User: The target is a JAB domain-containing protein from Archaea, possibly a single domain of it: MYIRKEALELILGASREIYPNEFGGMLRGTDDVIEEVLLIPGSIFGDRFASTRFDMVPIDHSIIGSVHSHPSNSFEPSGADLRYFKRLGKIHLIVRKPYGSIVDIAAYDRGGKRISLEPKNR

The starting nanobody, numbered sequentially rather than by an antibody scheme, is: EVQLVESGGGLVQPGGSLRLSCVGSGRNFNYYPIGWYRQAPGQEPEFLARISPVGKAKYADSVKGRFTISRDLAKSTVYLQMDYLKPEDTAVYYCNARRYGSSSEAWGQGTQVTVSS

Structure prediction before any mutation:
């Protein structure tokens, strides 16, 4: 799985700015490439990523998954995260402290299995 | 590439209000922190306010309480609401976009604000 450099930079920068709250968004792209991050108003505040906020936003065919940050140094999915991954999309990203580079991002499939994530220069 | 266009400037009396708009185009405008700056003739540019993609705002002390920055991601627009305007607020106002993790910046062409009786 690839991610556009600008989307990668946004995920890391937004996660740092909102800490200790959780950053959340949706992923738009193709089977191979995460092209965009959709920022959802109101999903930015709170102690954790709230799935009810995504239920309020219409989902189209280009939505391939989700992203959220943990306010900790772990990107391991919680039980709630794993249940959420089954509801939406094919690809799910979790971002951990210190939100410094791609090594702080883990990608998961719908079943919660870790998959590769690499930057795309284009 | 990101392109920025400011609007909403004009002539206003002291104590009045104006709302400036910064409309962005290009794929990544919504990813960028957006700032407002102003420059009066013969002065260095002055930072006024900044809003992140996630809605976190910062203000210069000189405008805190009078200016409010806000952002509409759906319209790719950042606003600066300016209240209780004073003659010293007279300047050209610019919006600015800066990428996370880069020194690369984009600037608009500016909009004139004149506060005069």
């Amino acid at each position: 799985m690839y991610i556009r450099k600008e989307a990668l930079e946004l995920i890391l920068g937004a996660s740092r700015e909102i800490y200790p709250n959780e950053f959340g968004g949706m992923l738009r792209g193709t089977d191979d490439v995460i092209e965009e991050v959709l920022l959802i108003p109101g999903s930015i505040f709170g102690d954790r990523f709230a799935s009810t906020r995504f239920d309020m936003v219409p989902i189209d065919h280009s939505i391939i998954g989700s992203v959220h940050s943990h306010p900790s140094n772990s990107f391991e999915p919680s039980g709630a995260d794993l249940r959420y991954f089954k509801r939406l999309g094919k690809i799910h990203l979790i971002v951990r402290k210190p939100y410094g580079s791609i090594v702080d991002i883990a990608a998961y499939d719908r079943g919660g299995k870790r998959i590769s994530l690499e930057p795309k220069n284009r | 590439e990101v392109q920025l266009v400011e609007s909403g400037g004009g002539l206003v009396q002291p104590g009045g209000s104006l709302r400036l708009s910064c409309v962005g185009s290009g794929r990544n405008f919504n990813y960028y922190p957006i700032g407002w700056y102003r420059q009066a003739p013969g002065q260095e540019p002055e930072f006024l306010a900044r809003i992140s993609p996630v809605g976190k705002a910062k203000y210069a002390d000189s405008v805190k309480g009078r200016f409010t920055i806000s952002r509409d991601l759906a319209k790719s627009t950042v606003y600066l609401q300016m209240d209780y305007l004073k003659p010293e607020d007279t300047a050209v106002y610019y919006c600015n976009a800066r990428r996370y993790g880069s020194s690369s910046e984009a600037w608009g062409q500016g909009t004139q604000v004149t506060v005069s009786s």

Model: All structures here are predictions, and each binding outcome is computed from them rather than measured.

User: What does S103T do?

Model: Computed binding stays about level. Neither serine nor threonine at this CDR3 position touches the target consistently. Elsewhere, binder Arg27 loses its salt bridge to target Glu35, at no evident cost. The starting design remains the reference.

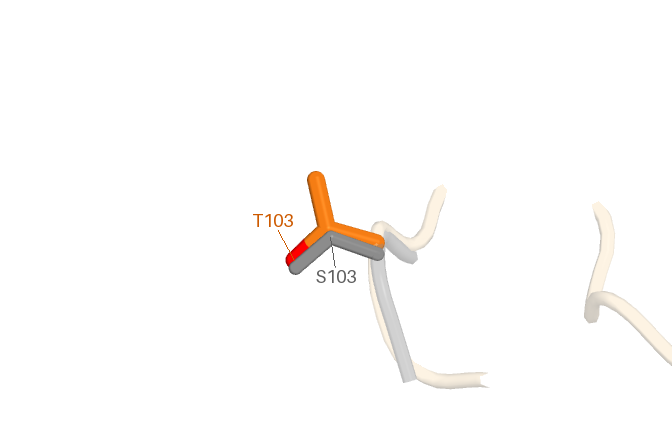
S103T, with no target residue near enough to draw; close-ups show old side chains in gray, new ones in orange and target residues in blue. Each close-up shows one of several predicted models, with close polar atoms joined by dashes; some don't hold up in repeat predictions, and the text doesn't count them.

User: How about K56N?

Model: It is expected to hurt. Lys56 in CDR2 hydrogen-bonds to the backbone of target Glu17, and the mutant cannot be placed reliably. The shorter asparagine may not reach that far, and it gives up a positive charge beside an acidic residue.

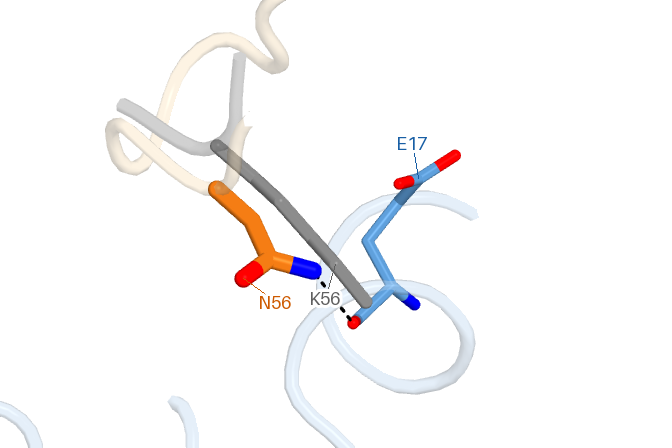
K56N beside target Glu17.

User: And N30G, R50E and K56A together?

Model: Computed binding goes down, and the mutant's position is uncertain. Binder Asn30 only grazes target Leu39, but in CDR2, Arg50 forms a salt bridge with target Glu17 and Lys56 bonds to its backbone. Trading two positive charges for a negative one there is a plausible cause, though no substitution is isolated.

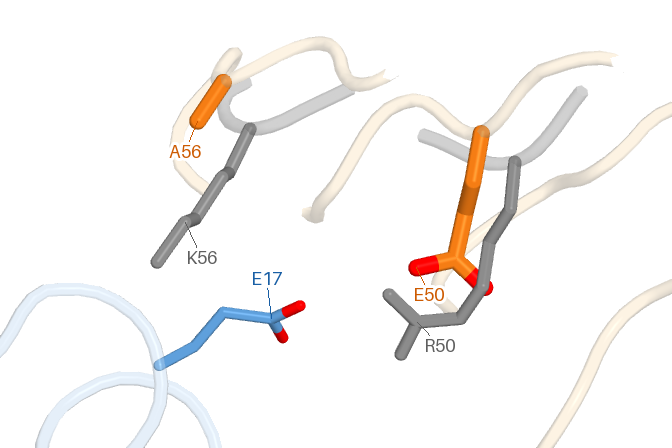
R50E and K56A with target Glu17.

User: What happens with P53V?

Model: This substitution is expected to hurt. Pro53 in CDR2 rests against target Leu10; valine keeps that contact and adds Leu39. Meanwhile, binder Arg99 switches its salt bridge from target Glu9 to Glu6, and binder Arg27 moves away from both target Glu35 and the like-charged Arg4. These contacts don't clearly explain the drop; proline's rigidity may help shape the loop.

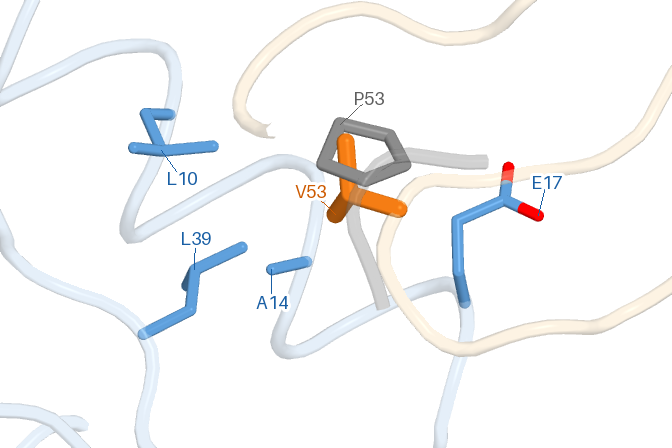
P53V among target Leu10, Ala14, Glu17 and Leu39.

User: What about R50H, S52D and R99N?

Model: Computed binding falls sharply, and no dependable pose emerges. In the reference, binder Arg50 and Ser52 engage target Glu17, while Arg99 in CDR3 pairs with target Glu9. Removing both arginines and adding an aspartate probably suits this acidic surface poorly, but their shares cannot be separated.

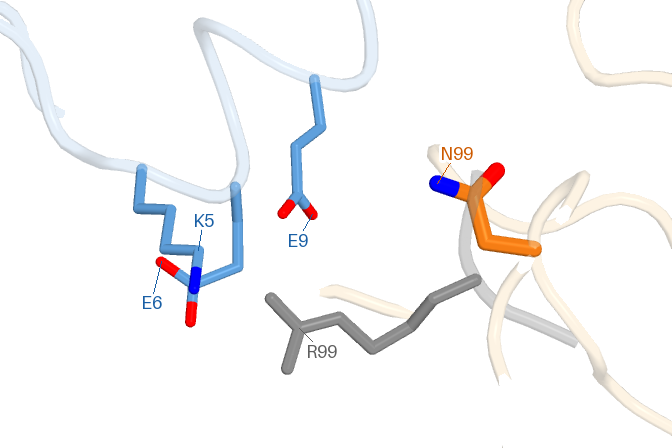
R99N near target Lys5, Glu6 and Glu9, overlaid on the reference pose.

User: How does Y100N fare?

Model: It is expected to hurt badly. Tyr100 in CDR3 lies across target Glu9, Leu10, Gly13 and Glu17, and hydrogen-bonds to Glu17. The mutant has no convincing placement. Glycine leaves room on a helix surface for a flat ring, and asparagine is probably too small to cover that patch.

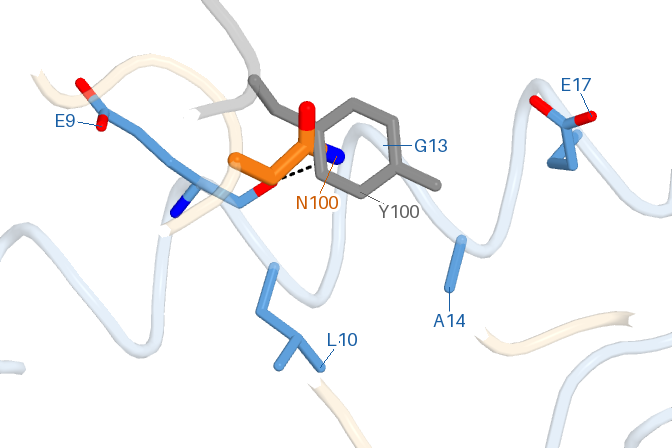
Y100N with target Glu9, Leu10, Gly13, Ala14 and Glu17.

User: And Y31V?

Model: Computed binding drops steeply, leaving the pose unresolved. Tyr31 in CDR1 sits against target Glu6, Ala7 and Leu10 and hydrogen-bonds to the backbone of target Val37. Valine's side chain cannot form such a bond, which may be what matters.

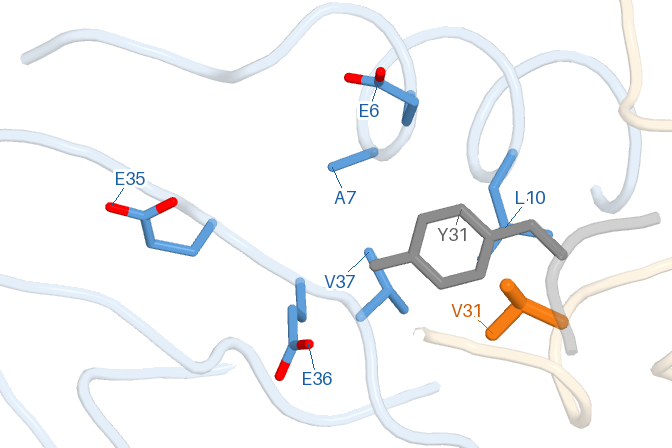
Y31V near target Glu6, Ala7, Leu10 and Val37.

User: What comes of V54L, R99E and Y100F?

Model: Together they are expected to hurt a great deal, and the complex is not modelled with confidence. Val54 in CDR2 touches target Phe23, where leucine would add bulk. Glutamate at binder position 99 could repel target Glu9, and phenylalanine at 100 lacks the hydroxyl that can bond to target Glu17. Any of these could contribute.

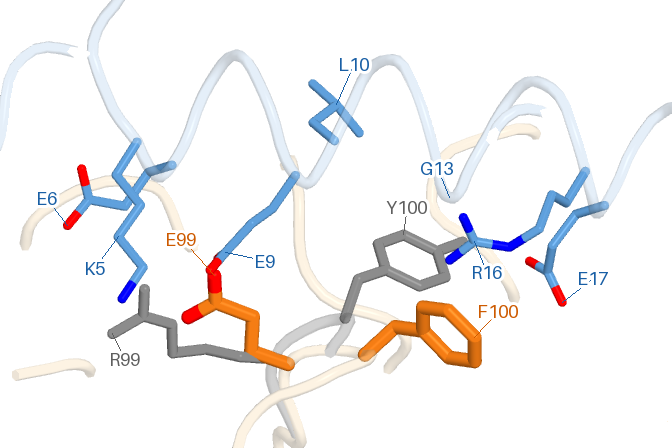
Y100F and R99E near target Glu9, Leu10, Gly13 and Glu17, overlaid on the reference pose.

User: What does N28G do?

Model: Computed binding goes down. Asn28 in CDR1 leans on target Glu6, while the glycine mutant finds no clear pose. Removing the side chain likely costs that contact and may loosen the loop.

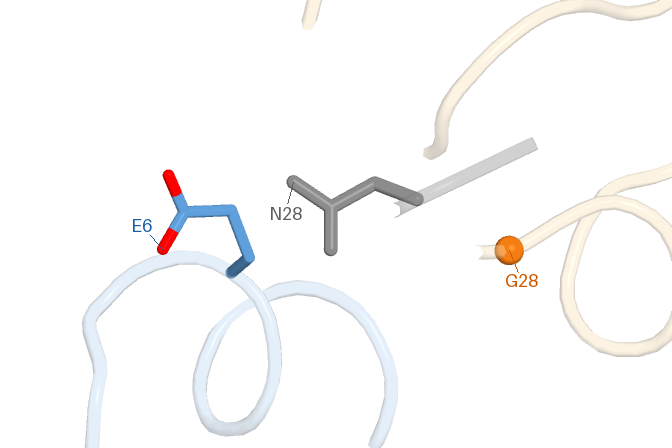
N28G beside target Glu6.

User: And Y31N, R98L and S103T?

Model: The combination is expected to hurt severely, with no trustworthy placement. Of the three original binder residues, only Tyr31 touches the target steadily, including its bond to target Val37. That doesn't make Y31N the cause: S103T is neutral alone, but Arg98 could support CDR3's shape without making contact.

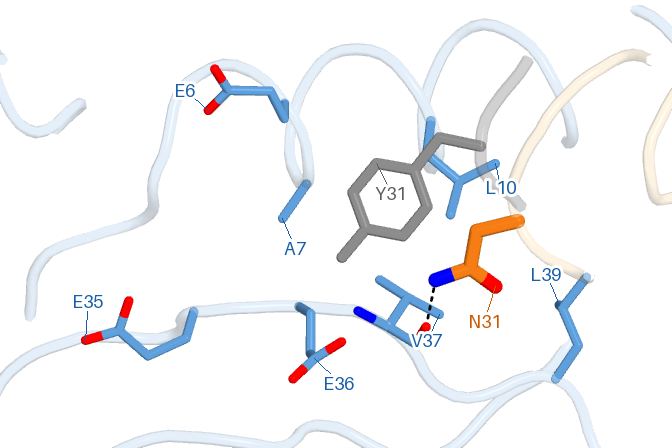
Y31N near target Glu6, Leu10, Val37 and Leu39.

User: What about R99Y?

Model: Computed binding goes far down, and the pose becomes unreliable. Tyrosine cannot reproduce binder Arg99's salt bridge to target Glu9. A long, positive side chain seems to suit this glutamate-rich stretch of helix better than a neutral ring.

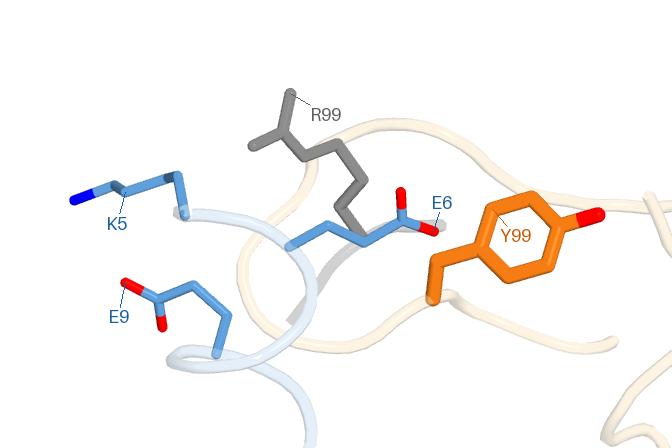
R99Y with target Lys5, Glu6 and Glu9.

User: How does N28H fare?

Model: It is expected to help, and this mutant becomes the reference. Histidine rests on target Glu6, as asparagine does. Next door, binder Arg27 gains a salt bridge to target Glu36 and no longer sits near the like-charged target Arg4. The benefit may come from that improved charge pairing.

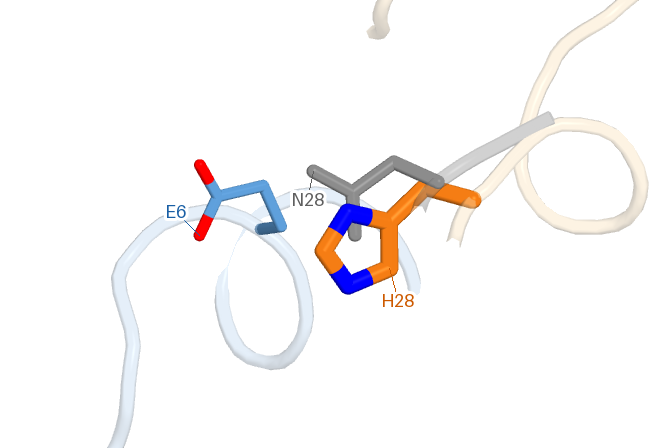
N28H beside target Glu6.

User: And Y100M?

Model: Computed binding plunges, with no well-defined pose. In the reference, binder Tyr100 covers target Leu10, Gly13 and Glu17 and hydrogen-bonds to Glu17. Methionine has neither a ring nor a hydroxyl, so hydrophobic bulk alone appears insufficient.

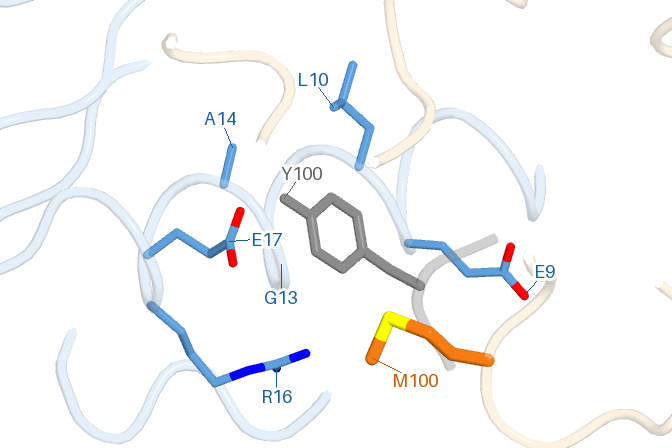
Y100M near target Leu10, Gly13 and Glu17, overlaid on the reference pose.

User: What happens with H28N, Y31N and P33F?

Model: Computed binding goes up, making this the new reference. All three lie in CDR1. The restored Asn28 hydrogen-bonds to target Glu36 instead of resting on Glu6. Asn31 gives up tyrosine's contact with target Glu6 but keeps Leu10 and the Val37 backbone bond. Phe33 just brushes target Glu17, whereas proline has no steady contact.

Elsewhere, binder Val54 and Tyr100 gain target Ala14, framework Leu73 gains target Pro41, and binder Arg99 leaves the like-charged target Lys5. Binder Arg50 loses its salt bridge to target Glu17, and binder Pro53 loses target Leu10. The nanobody seems to settle differently, and no single substitution can take the credit. Y31N, part of an earlier unfavorable mutant, is tolerated in this setting.

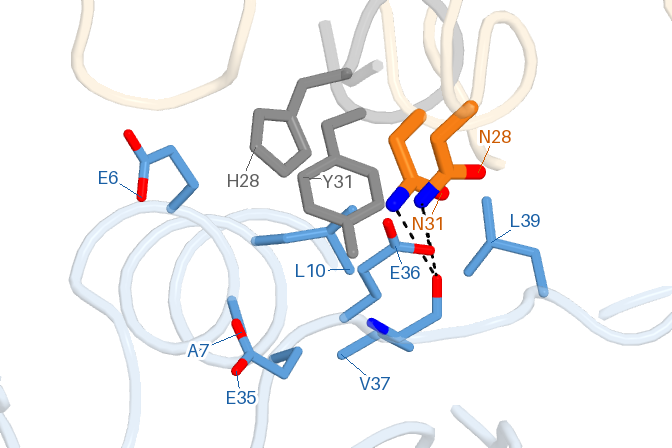
Y31N and H28N near target Glu6, Leu10, Glu36 and Val37.

User: What about S52N, R99K and Y100L?

Model: They are expected to hurt greatly, and the mutant's placement is doubtful. In the reference, binder Ser52 and Tyr100 hydrogen-bond to target Glu17, and binder Arg99 lies against target Glu6. Losing the tyrosine's broad contact with the helix is a likely cause, given the single substitutions at that position, but the other two may contribute.

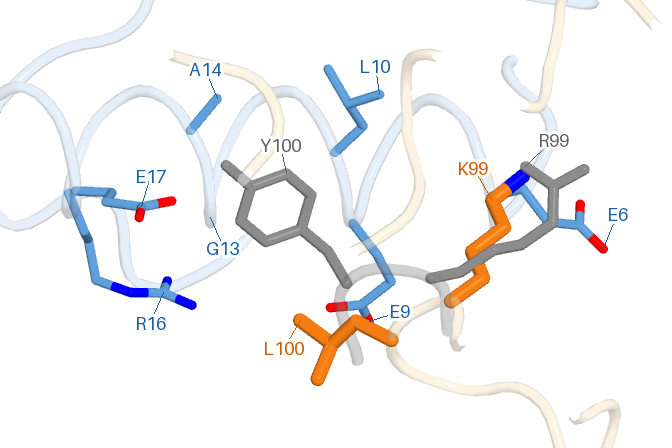
Y100L and R99K near target Glu6, Glu9, Leu10 and Glu17, overlaid on the reference pose.

User: And N31D?

Model: Computed binding goes down heavily, and no firm pose remains. Binder Asn31 touches target Leu10 and bonds to the backbone of target Val37. Aspartate is nearly the same size, but its side chain cannot donate a hydrogen bond and brings negative charge to an acidic surface. Either could explain the loss.

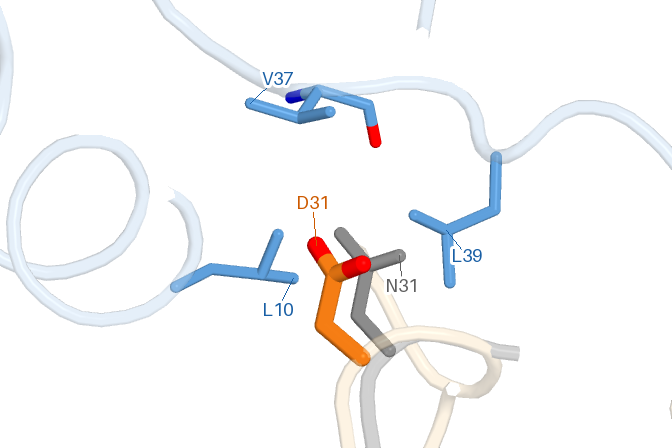
N31D with target Leu10, Val37 and Leu39, overlaid on the reference pose.

User: Which design is best overall?

Model: The H28N, Y31N and P33F mutant, which differs from the start only by Y31N and P33F. Its computed binding is far higher than the start's, although the predicted interface is only moderately confident.

Its sequence is: EVQLVESGGGLVQPGGSLRLSCVGSGRNFNNYFIGWYRQAPGQEPEFLARISPVGKAKYADSVKGRFTISRDLAKSTVYLQMDYLKPEDTAVYYCNARRYGSSSEAWGQGTQVTVSS

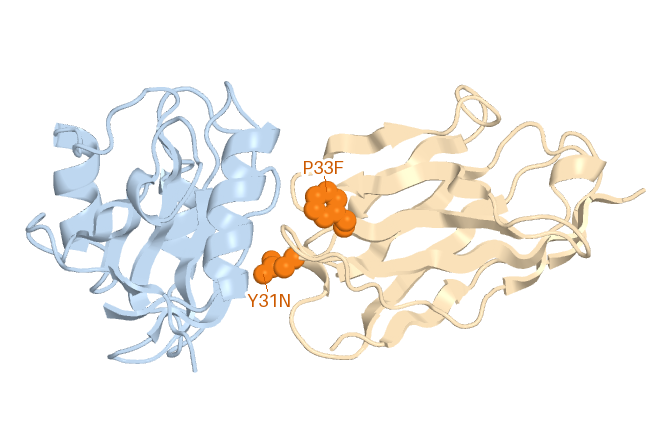
The final complex, with the target pale blue, the binder pale orange and side chains that differ from the start as orange spheres.

User: What does this target want from a binder?

Model: The predictions favor tyrosine at binder position 100, covering the target helix from Glu9 to Ala14 and bonding to Glu17. At binder position 31, they favor an apparent hydrogen-bond donor, asparagine or tyrosine depending on context, that reaches target Leu10 and the Val37 backbone.

Around these, they favor keeping binder Arg99 beside target Glu6 and Glu9, Lys56 against target Glu17, proline at 53, and asparagine or histidine at 28. Binder Ser52 bonds to target Glu17, while Val54 and Leu73 supply hydrophobic contact with target Phe23 and Pro41, respectively. Those three and Phe33 are never varied alone, so their individual value is less certain.

The predictions argue against adding acidic residues facing this glutamate-rich surface, removing the positive charge at binder position 56 or 99, putting glycine at 28 or valine at 31, and replacing Tyr100.